Target, a DUF5678 domain-containing protein from Cyanobacteriota: MSKLMTFEEMKQLYPGEWLLIAYKNLDEQMQVIDGEVLAHSADQSDIYEVLSSIPEQPLAIEYVGKFTLVKSISRTC

Starting nanobody, numbered sequentially along its chain: QVQLVESGGGLVQAGGSLRLSCAASGFTVSDSLMAWFRRAPGKEREFVAAIVGSDGSTFYTDSVKGRFTISRDHAKNTVSLQMNSLRPEDTAVYYCAAGLPYRPDSFAIRYWGQGTRVTVSA

Computed backbone of the complex, before any changes:
Amino acid sequence: MSKLMTFEEMKQLYPGEWLLIAYKNLDEQMQVIDGEVLAHSADQSDIYEVLSSIPEQPLAIEYVGKFTLVKSISRTC
Amino acid sequence: QVQLVESGGGLVQAGGSLRLSCAASGFTVSDSLMAWFRRAPGKEREFVAAIVGSDGSTFYTDSVKGRFTISRDHAKNTVSLQMNSLRPEDTAVYYCAAGLPYRPDSFAIRYWGQGTRVTVSA
């Protein structure tokens, strides 16, 4: 069974990887708060290969890394 | 409101070509994840192709590599799928899908078109 994780937990587990997330909650800026990681890989193309077997559901594709964290923290409106 | 409308489906002979189009409204195609999925009769919906983000990186499922090309038109706010060397196994309803960006490499896939039918006869 997959575990519901916060995005902060995902960053600790999968640094430098692309994630396919069945998200549960998004914030008002459409950022993933938490969800279930359905696939992870350092190669983005592996994420799209998995998509062909995933039932329709709320999905996000996320890169975990220092650049992603900086963009998330310093986002301006 | 976000809306996706597919067009361009039809009947074509094996070896032929067809171009699908997806007109988007309510968001900008050229900085989003735009994708095509298909559902063949009696099968699950499967990923076909995506064009992603401002740099326009493309990804294809193995069975269509070299035959299908995804592209987008910023001025018309559309994404297209050029399908060449069509085979009977490409017969399916093709769906346009969108993931709007919430940061440069992060997309929540939330929007789907209603589909356009492609039939490839032997």

All structures and binding effects described here were predicted by computation, and none was measured.

The first variant carried R110→A in the binder's CDR3, where the arginine had rested against target M30. The predicted effect was neutral, and the starting design remained the incumbent. Alanine only grazed target Y23 and M30. Binder E44 gained contact with target P55, while binder Y102 left target M30 and binder R103 lost its hydrogen bond to target Q31. The long side chain appeared dispensable.

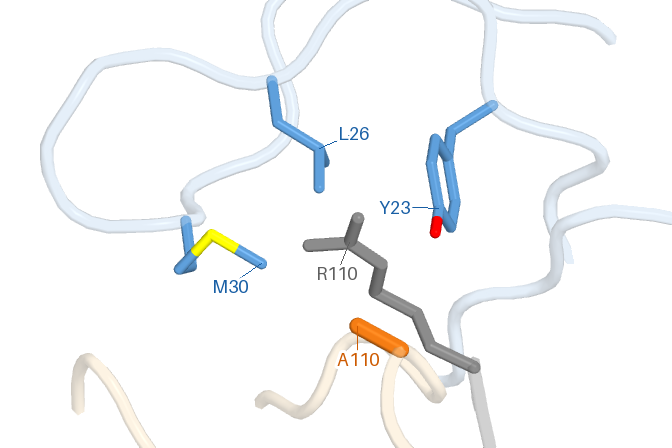
R110→A, with the old side chain in gray, the new one in orange, and target Y23, L26 and M30 in blue. Throughout, dashed lines are the polar contacts of just the one model drawn; some don't hold up in repeat predictions, and the text doesn't count them.

L33→Y in CDR1 was paired with D105→P in CDR3, replacing residues that touched target Y48 and W18, respectively. The modelled interface deteriorated. No reliable pose emerged to explain why. Tyrosine adds bulk and proline removes a backbone hydrogen-bond donor, so either edit could have contributed.

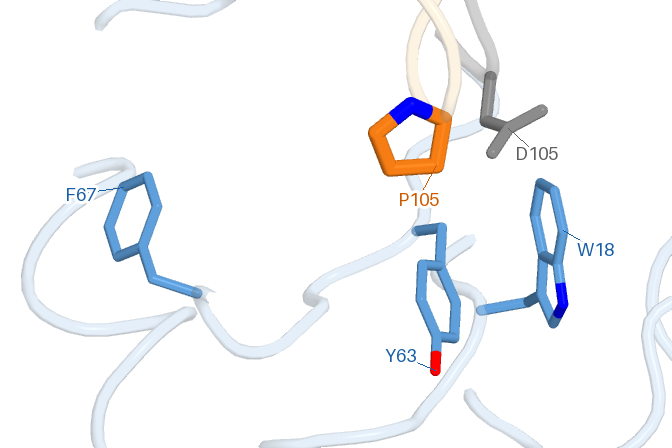
D105→P beside target W18, Y63 and F67.

Y102→V and D105→Y were combined in CDR3. The original tyrosine lay against target M30 and Q31 and hydrogen-bonded to E62, while the aspartate touched target W18. The predicted effect was positive, and this variant became the incumbent. V102 kept the packing without the hydrogen bond. Y105 contacted target W18 and Y63 and formed a backbone-to-backbone hydrogen bond with the latter. Binder A108 also reached target L26, and binder D62 no longer sat near the like-charged target E49, although binder R103 lost its bond to target Q31. Extended backbone pairing may have helped, but neither edit was tested alone.

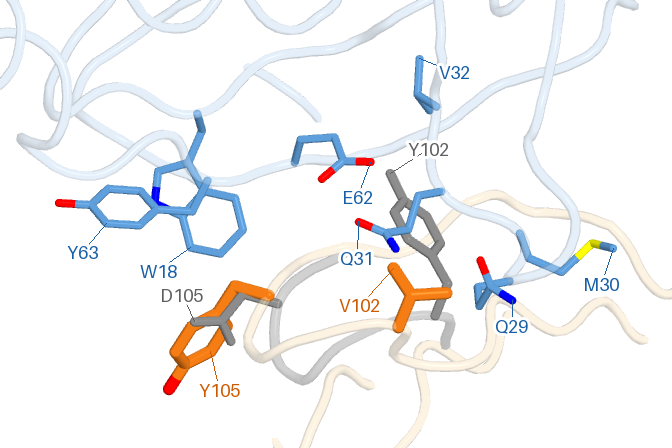
Y102→V and D105→Y among target W18, M30, Q31, E62 and Y63.

A108→M lengthened a CDR3 side chain that sat against target L26. The predicted effect was negative. Methionine touched both Y23 and L26 of the target, but hydrogen bonds from binder framework residues E44 and T61 to the target's E56 backbone and S52 disappeared. Accommodating the extra bulk may have shifted the binder at the expense of these distant contacts.

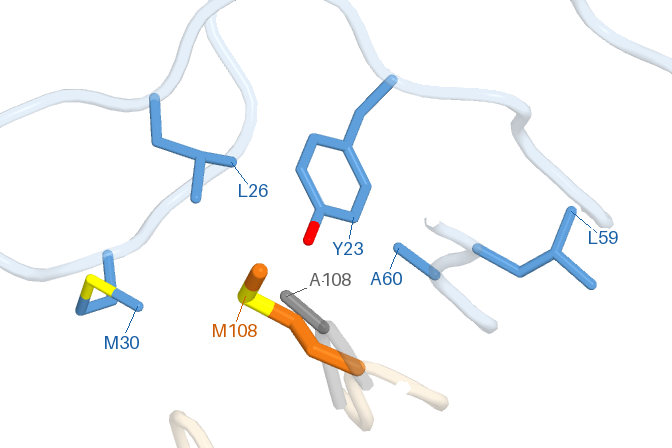
A108→M near target Y23, L26, M30, L59 and A60.

The neighbouring edit I109→M replaced a residue whose backbone hydrogen-bonded to target Y23 and to the backbone of target L59. Relative to the incumbent, the modelled interface deteriorated. Methionine kept the L59 bond and added packing there, and binder R103 regained its bond to target Q31, but the Y23 bond was absent. The β-branched isoleucine may have better supported an extended backbone.

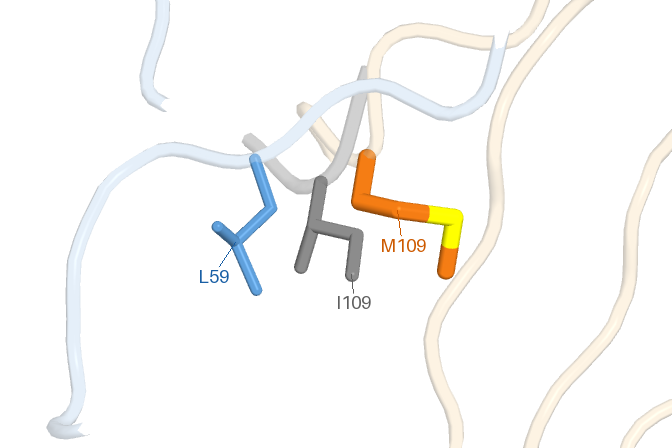
I109→M next to target L59.

F59→L in CDR2 and Y105→L in CDR3 exchanged aromatic rings for leucines. Binder F59 had covered target Q44, S45 and Y48, and Y105 had touched target W18 and Y63 while pairing with the Y63 backbone. The predicted effect was strongly negative. The complex could not be modelled with confidence. Losing the broad ring against the target helix was a plausible cause, though it could not be separated from the CDR3 edit.

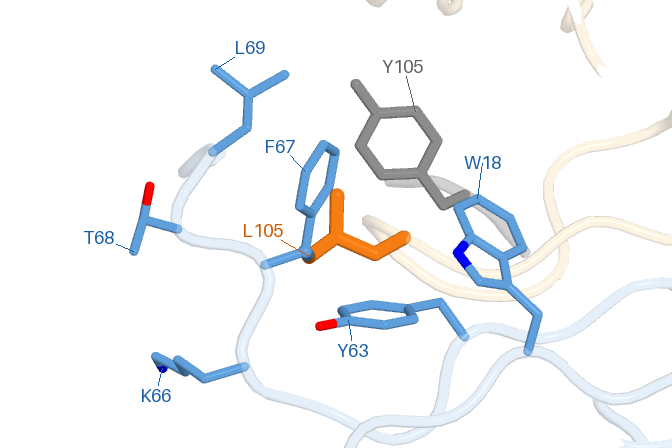
Y105→L with target W18, Y63 and K66 through L69.

L33→F and R110→F introduced rings where the leucine had touched target Y48 and I61 and the arginine target M30. The modelled interface deteriorated. F33 added target L51 to the leucine's contacts, and F110 lay against target L59, A60 and I61 instead of M30. Binder F37 replaced F47 on target L51, and binder R103 bonded to target Q31, but binder E44 lost its hydrogen bond and R45 its packing to target E56. Together, the rings seemed to reposition the binder at a net cost.

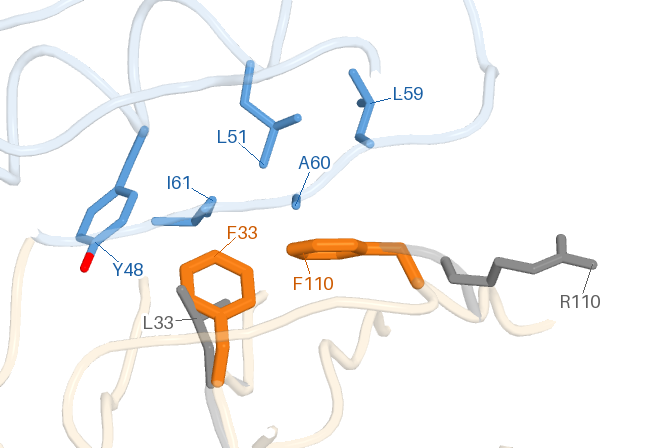
L33→F and R110→F near target Y48, L51, L59, A60 and I61, with the old binder laid onto the new pose.

V52→N placed an amide in CDR2, where valine had only brushed target Q44 and Y48. Its predicted effect was negative. Asparagine did form a hydrogen bond to target Q44, but this perhaps failed to repay the cost of removing water from a polar group beside an aromatic surface.

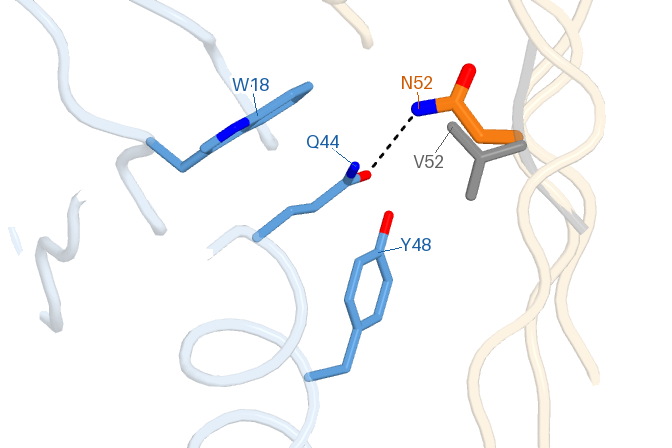
V52→N alongside target W18, Q44 and Y48.

S106→K replaced the CDR3 serine that hydrogen-bonded to target E62. The modelled interface deteriorated sharply, and no dependable pose was obtained. Although lysine complements glutamate in charge, it was probably too long for a site where a short hydroxyl side chain already reached its partner.

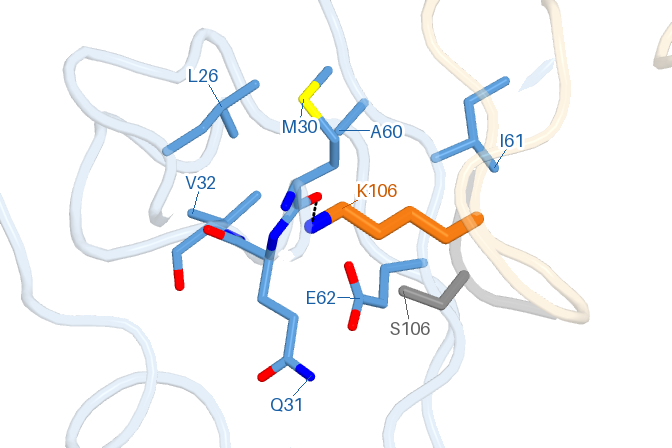
S106→K amid target L26, M30, Q31, I61 and E62.

F107→M changed a CDR3 residue that paired with target I61 through a backbone hydrogen bond. A large negative effect was predicted, with the binder's placement left uncertain. The backbone contact alone did not explain this sensitivity. A rigid ring may have supported the loop in a way that flexible methionine could not.

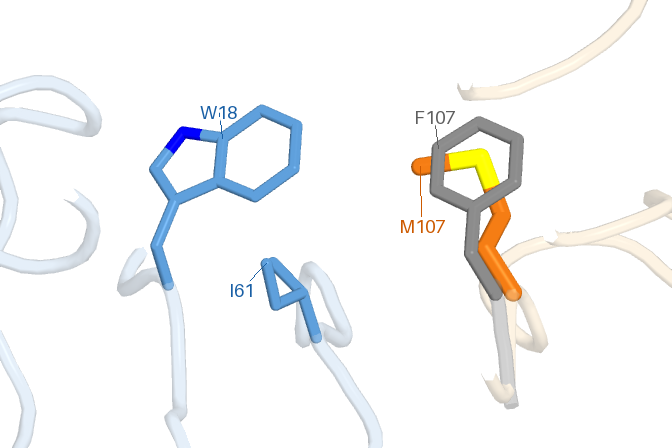
F107→M near target W18 and I61.

Y105→N and F107→Y were made together. Binder Y105 had touched target W18 and Y63, and the two old residues had paired with the backbones of target Y63 and I61, respectively. The modelled interface improved, so both edits joined V102 in the new incumbent. All of those contacts persisted, leaving the gain unexplained and its source unresolved. Position 105 evidently did not need a ring to hold its contacts, while position 107 remained aromatic.

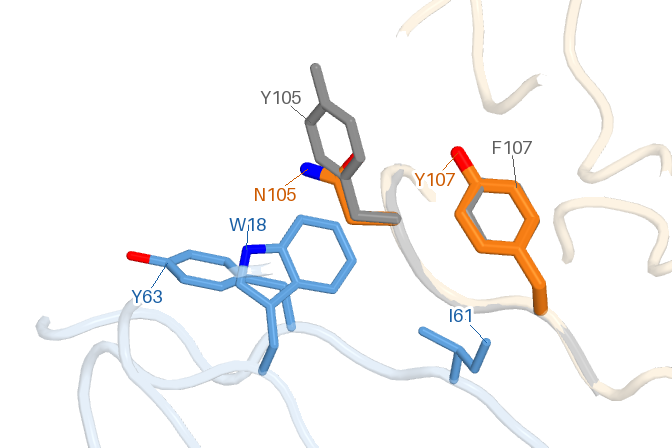
Y105→N and F107→Y beside target W18, I61 and Y63.

A50→F in CDR2 and A108→I in CDR3 enlarged alanines that had rested on target Y48 and L26, respectively. The predicted effect was markedly negative, and modelling gave no trustworthy arrangement of the complex. Crowding at one or both sites seemed likely, consistent with the earlier result for methionine at position 108.

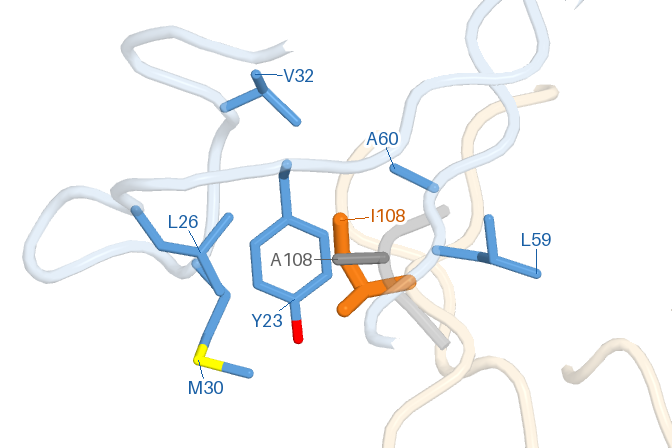
A108→I among target Y23, L26, M30, V32, L59 and A60.

V102→P altered the CDR3 residue lying against target M30 and Q31. The predicted effect was positive, making this variant the incumbent. Proline stayed on target Q31 and touched Q29 in place of M30. Because its ring restricts the backbone, it may have held the loop in a shape suited to this target loop, although the shifted packing could also have contributed.

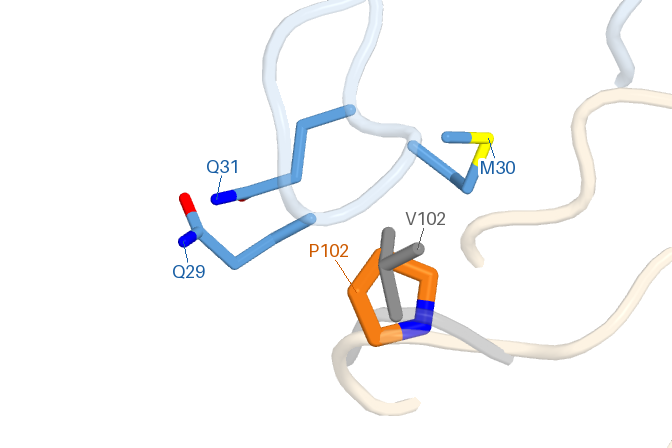
V102→P next to target Q29, M30 and Q31.

N105→Y was combined with R110→L. The asparagine had contacted target W18 and Y63, including the Y63 backbone, and the arginine had touched target M30. The modelled interface deteriorated severely. Y105 reproduced the asparagine's contacts and L110 touched target L26 and M30, but target Y23 lost both its packing with binder A108 and its hydrogen bond to the binder I109 backbone. Leucine may have disturbed its neighbours, though a cost from restoring tyrosine could not be excluded.

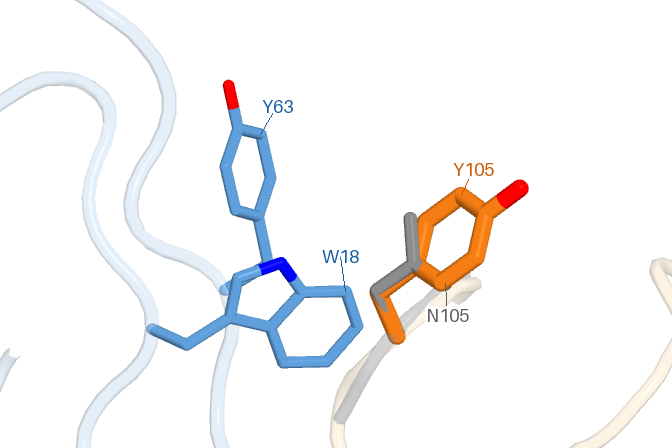
N105→Y with target W18 and Y63.

D55→E lengthened an acidic CDR2 residue that had no persistent contact with the target. The modelled interface was about as good as before, and the incumbent was retained. Glutamate likewise found no steady partner, which probably accounted for the neutral result. Binder P102 lost contact with target Q29, and binder I109 its bond to target Y23, without an evident penalty.

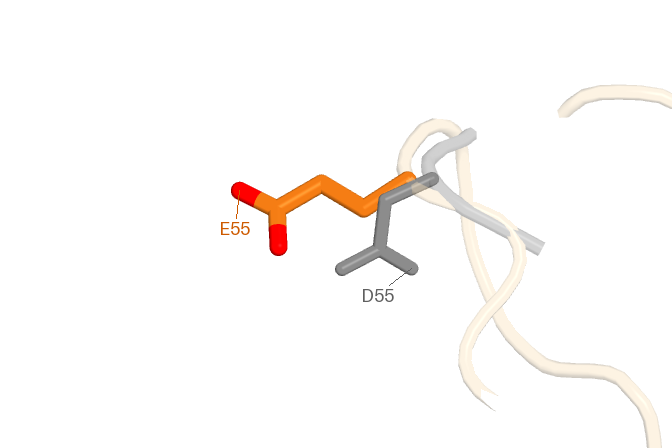
D55→E, with no target residue close enough to be drawn.

R110→F was then tried alone, again replacing the arginine that lay on target M30. The predicted effect was strongly negative. Phenylalanine settled against target L59, while binder A108 left target Y23 and L26 and binder P102 left target Q29. Since alanine had been tolerated in the starting design, the likelier problem was a bulky hydrophobic group drawing CDR3 out of position, rather than the loss of charge.

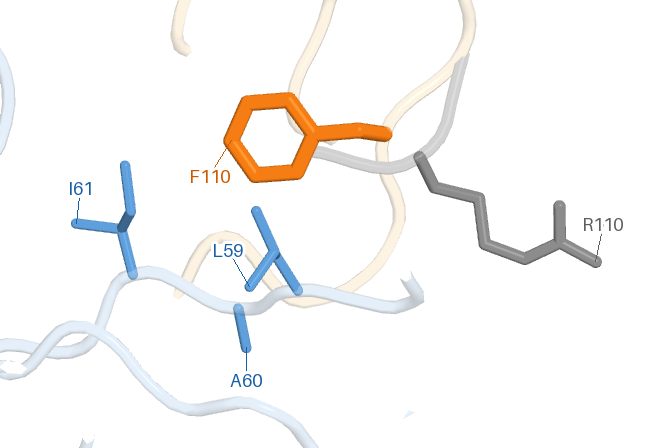
R110→F near target L59, A60 and I61, with the old binder laid onto the new pose.

R103→D and Y107→R rearranged the charges in CDR3. Binder R103 had touched target F7, hydrogen-bonded to Q31 and formed a salt bridge with E62, and binder Y107 had paired with the target I61 backbone. The modelled interface deteriorated greatly, leaving no credible pose to inspect. Aspartate might have repelled target E62, and arginine removed the ring at position 107, so either edit could have been responsible.

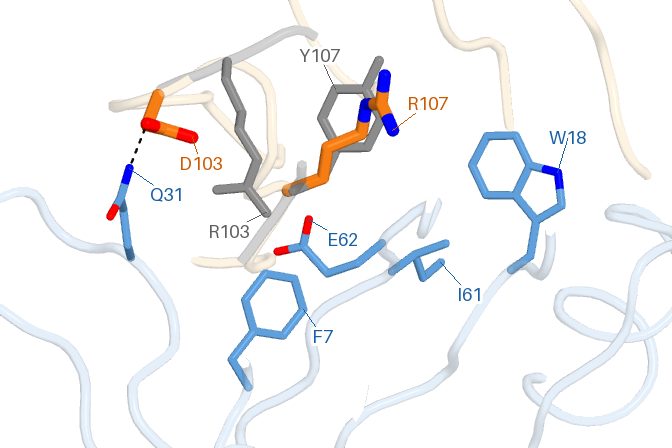
R103→D and Y107→R among target F7, W18, Q31, I61 and E62.

L33→M was paired with R103→N. The leucine had contacted target Y48 and I61, and the arginine target F7, Q31 and E62. The predicted effect was negative. M33 retained only Y48, and N103 made no lasting contact. Binder S106 gained a hydrogen bond to target Q31, and binder Y107 bonded to target Y48 and packed against I61, but binder V52 and P102 lost their packing. The missing salt bridge was a plausible cause, although the arginine edit was not isolated.

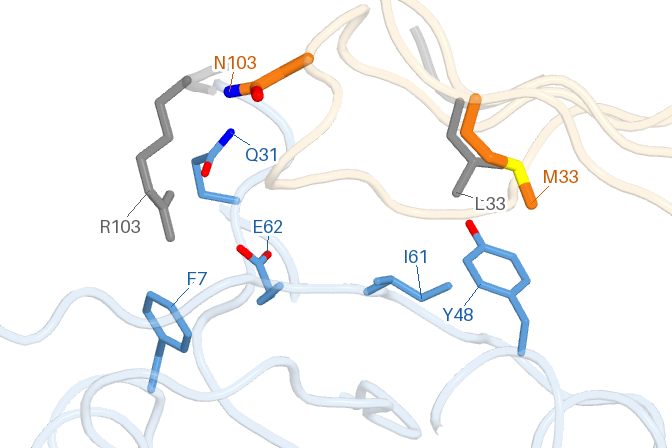
L33→M and R103→N near target F7, Q31, Y48, I61 and E62.

The best design overall differed from the start by Y102→P, D105→N and F107→Y. Their combined predicted effect was strongly positive, and the interface was modelled with confidence.

Its sequence: QVQLVESGGGLVQAGGSLRLSCAASGFTVSDSLMAWFRRAPGKEREFVAAIVGSDGSTFYTDSVKGRFTISRDHAKNTVSLQMNSLRPEDTAVYYCAAGLPPRPNSYAIRYWGQGTRVTVSA

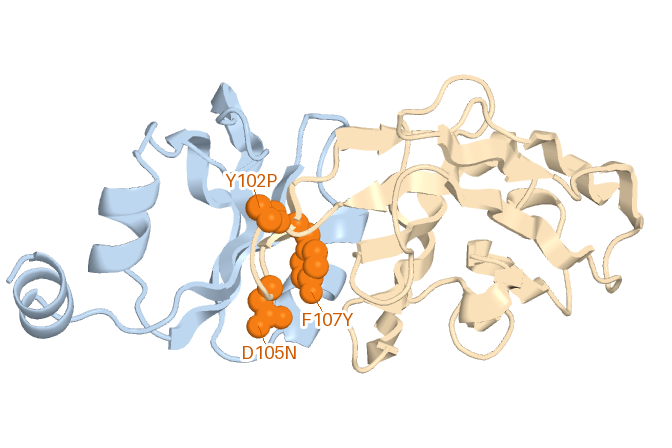
The whole final complex, with the target in pale blue, the binder in pale orange and the side chains that differ from the start as orange spheres.

The predictions favored a binder whose CDR3 ran along the target's strand, with the backbones of binder positions 105, 107 and 109 bonded to target Y63, I61 and L59. The preferred side chains were asparagine at 105 together with tyrosine at 107, a short serine at 106 for target E62, a small alanine at 108 beside target Y23 and L26, and a branched isoleucine at 109. Just before this stretch, proline suited binder position 102, and arginine at 103 offered reach and a charge complementary to target E62.

Outside CDR3, the favored design surrounded target Y48 with the hydrophobic binder residues L33, F47, A50, V52 and F59, while binder R39 and R45 formed salt bridges with target E56. Single edits argued against lysine at binder position 106, methionine at 107, 108 or 109, asparagine at 52 and phenylalanine at 110. Paired edits cautioned, less directly, against replacing binder L33, A50, F59 or R103. Across the series, the predictions favored preserving the close fit of CDR3 over adding hydrophobic bulk at positions 108 and 110.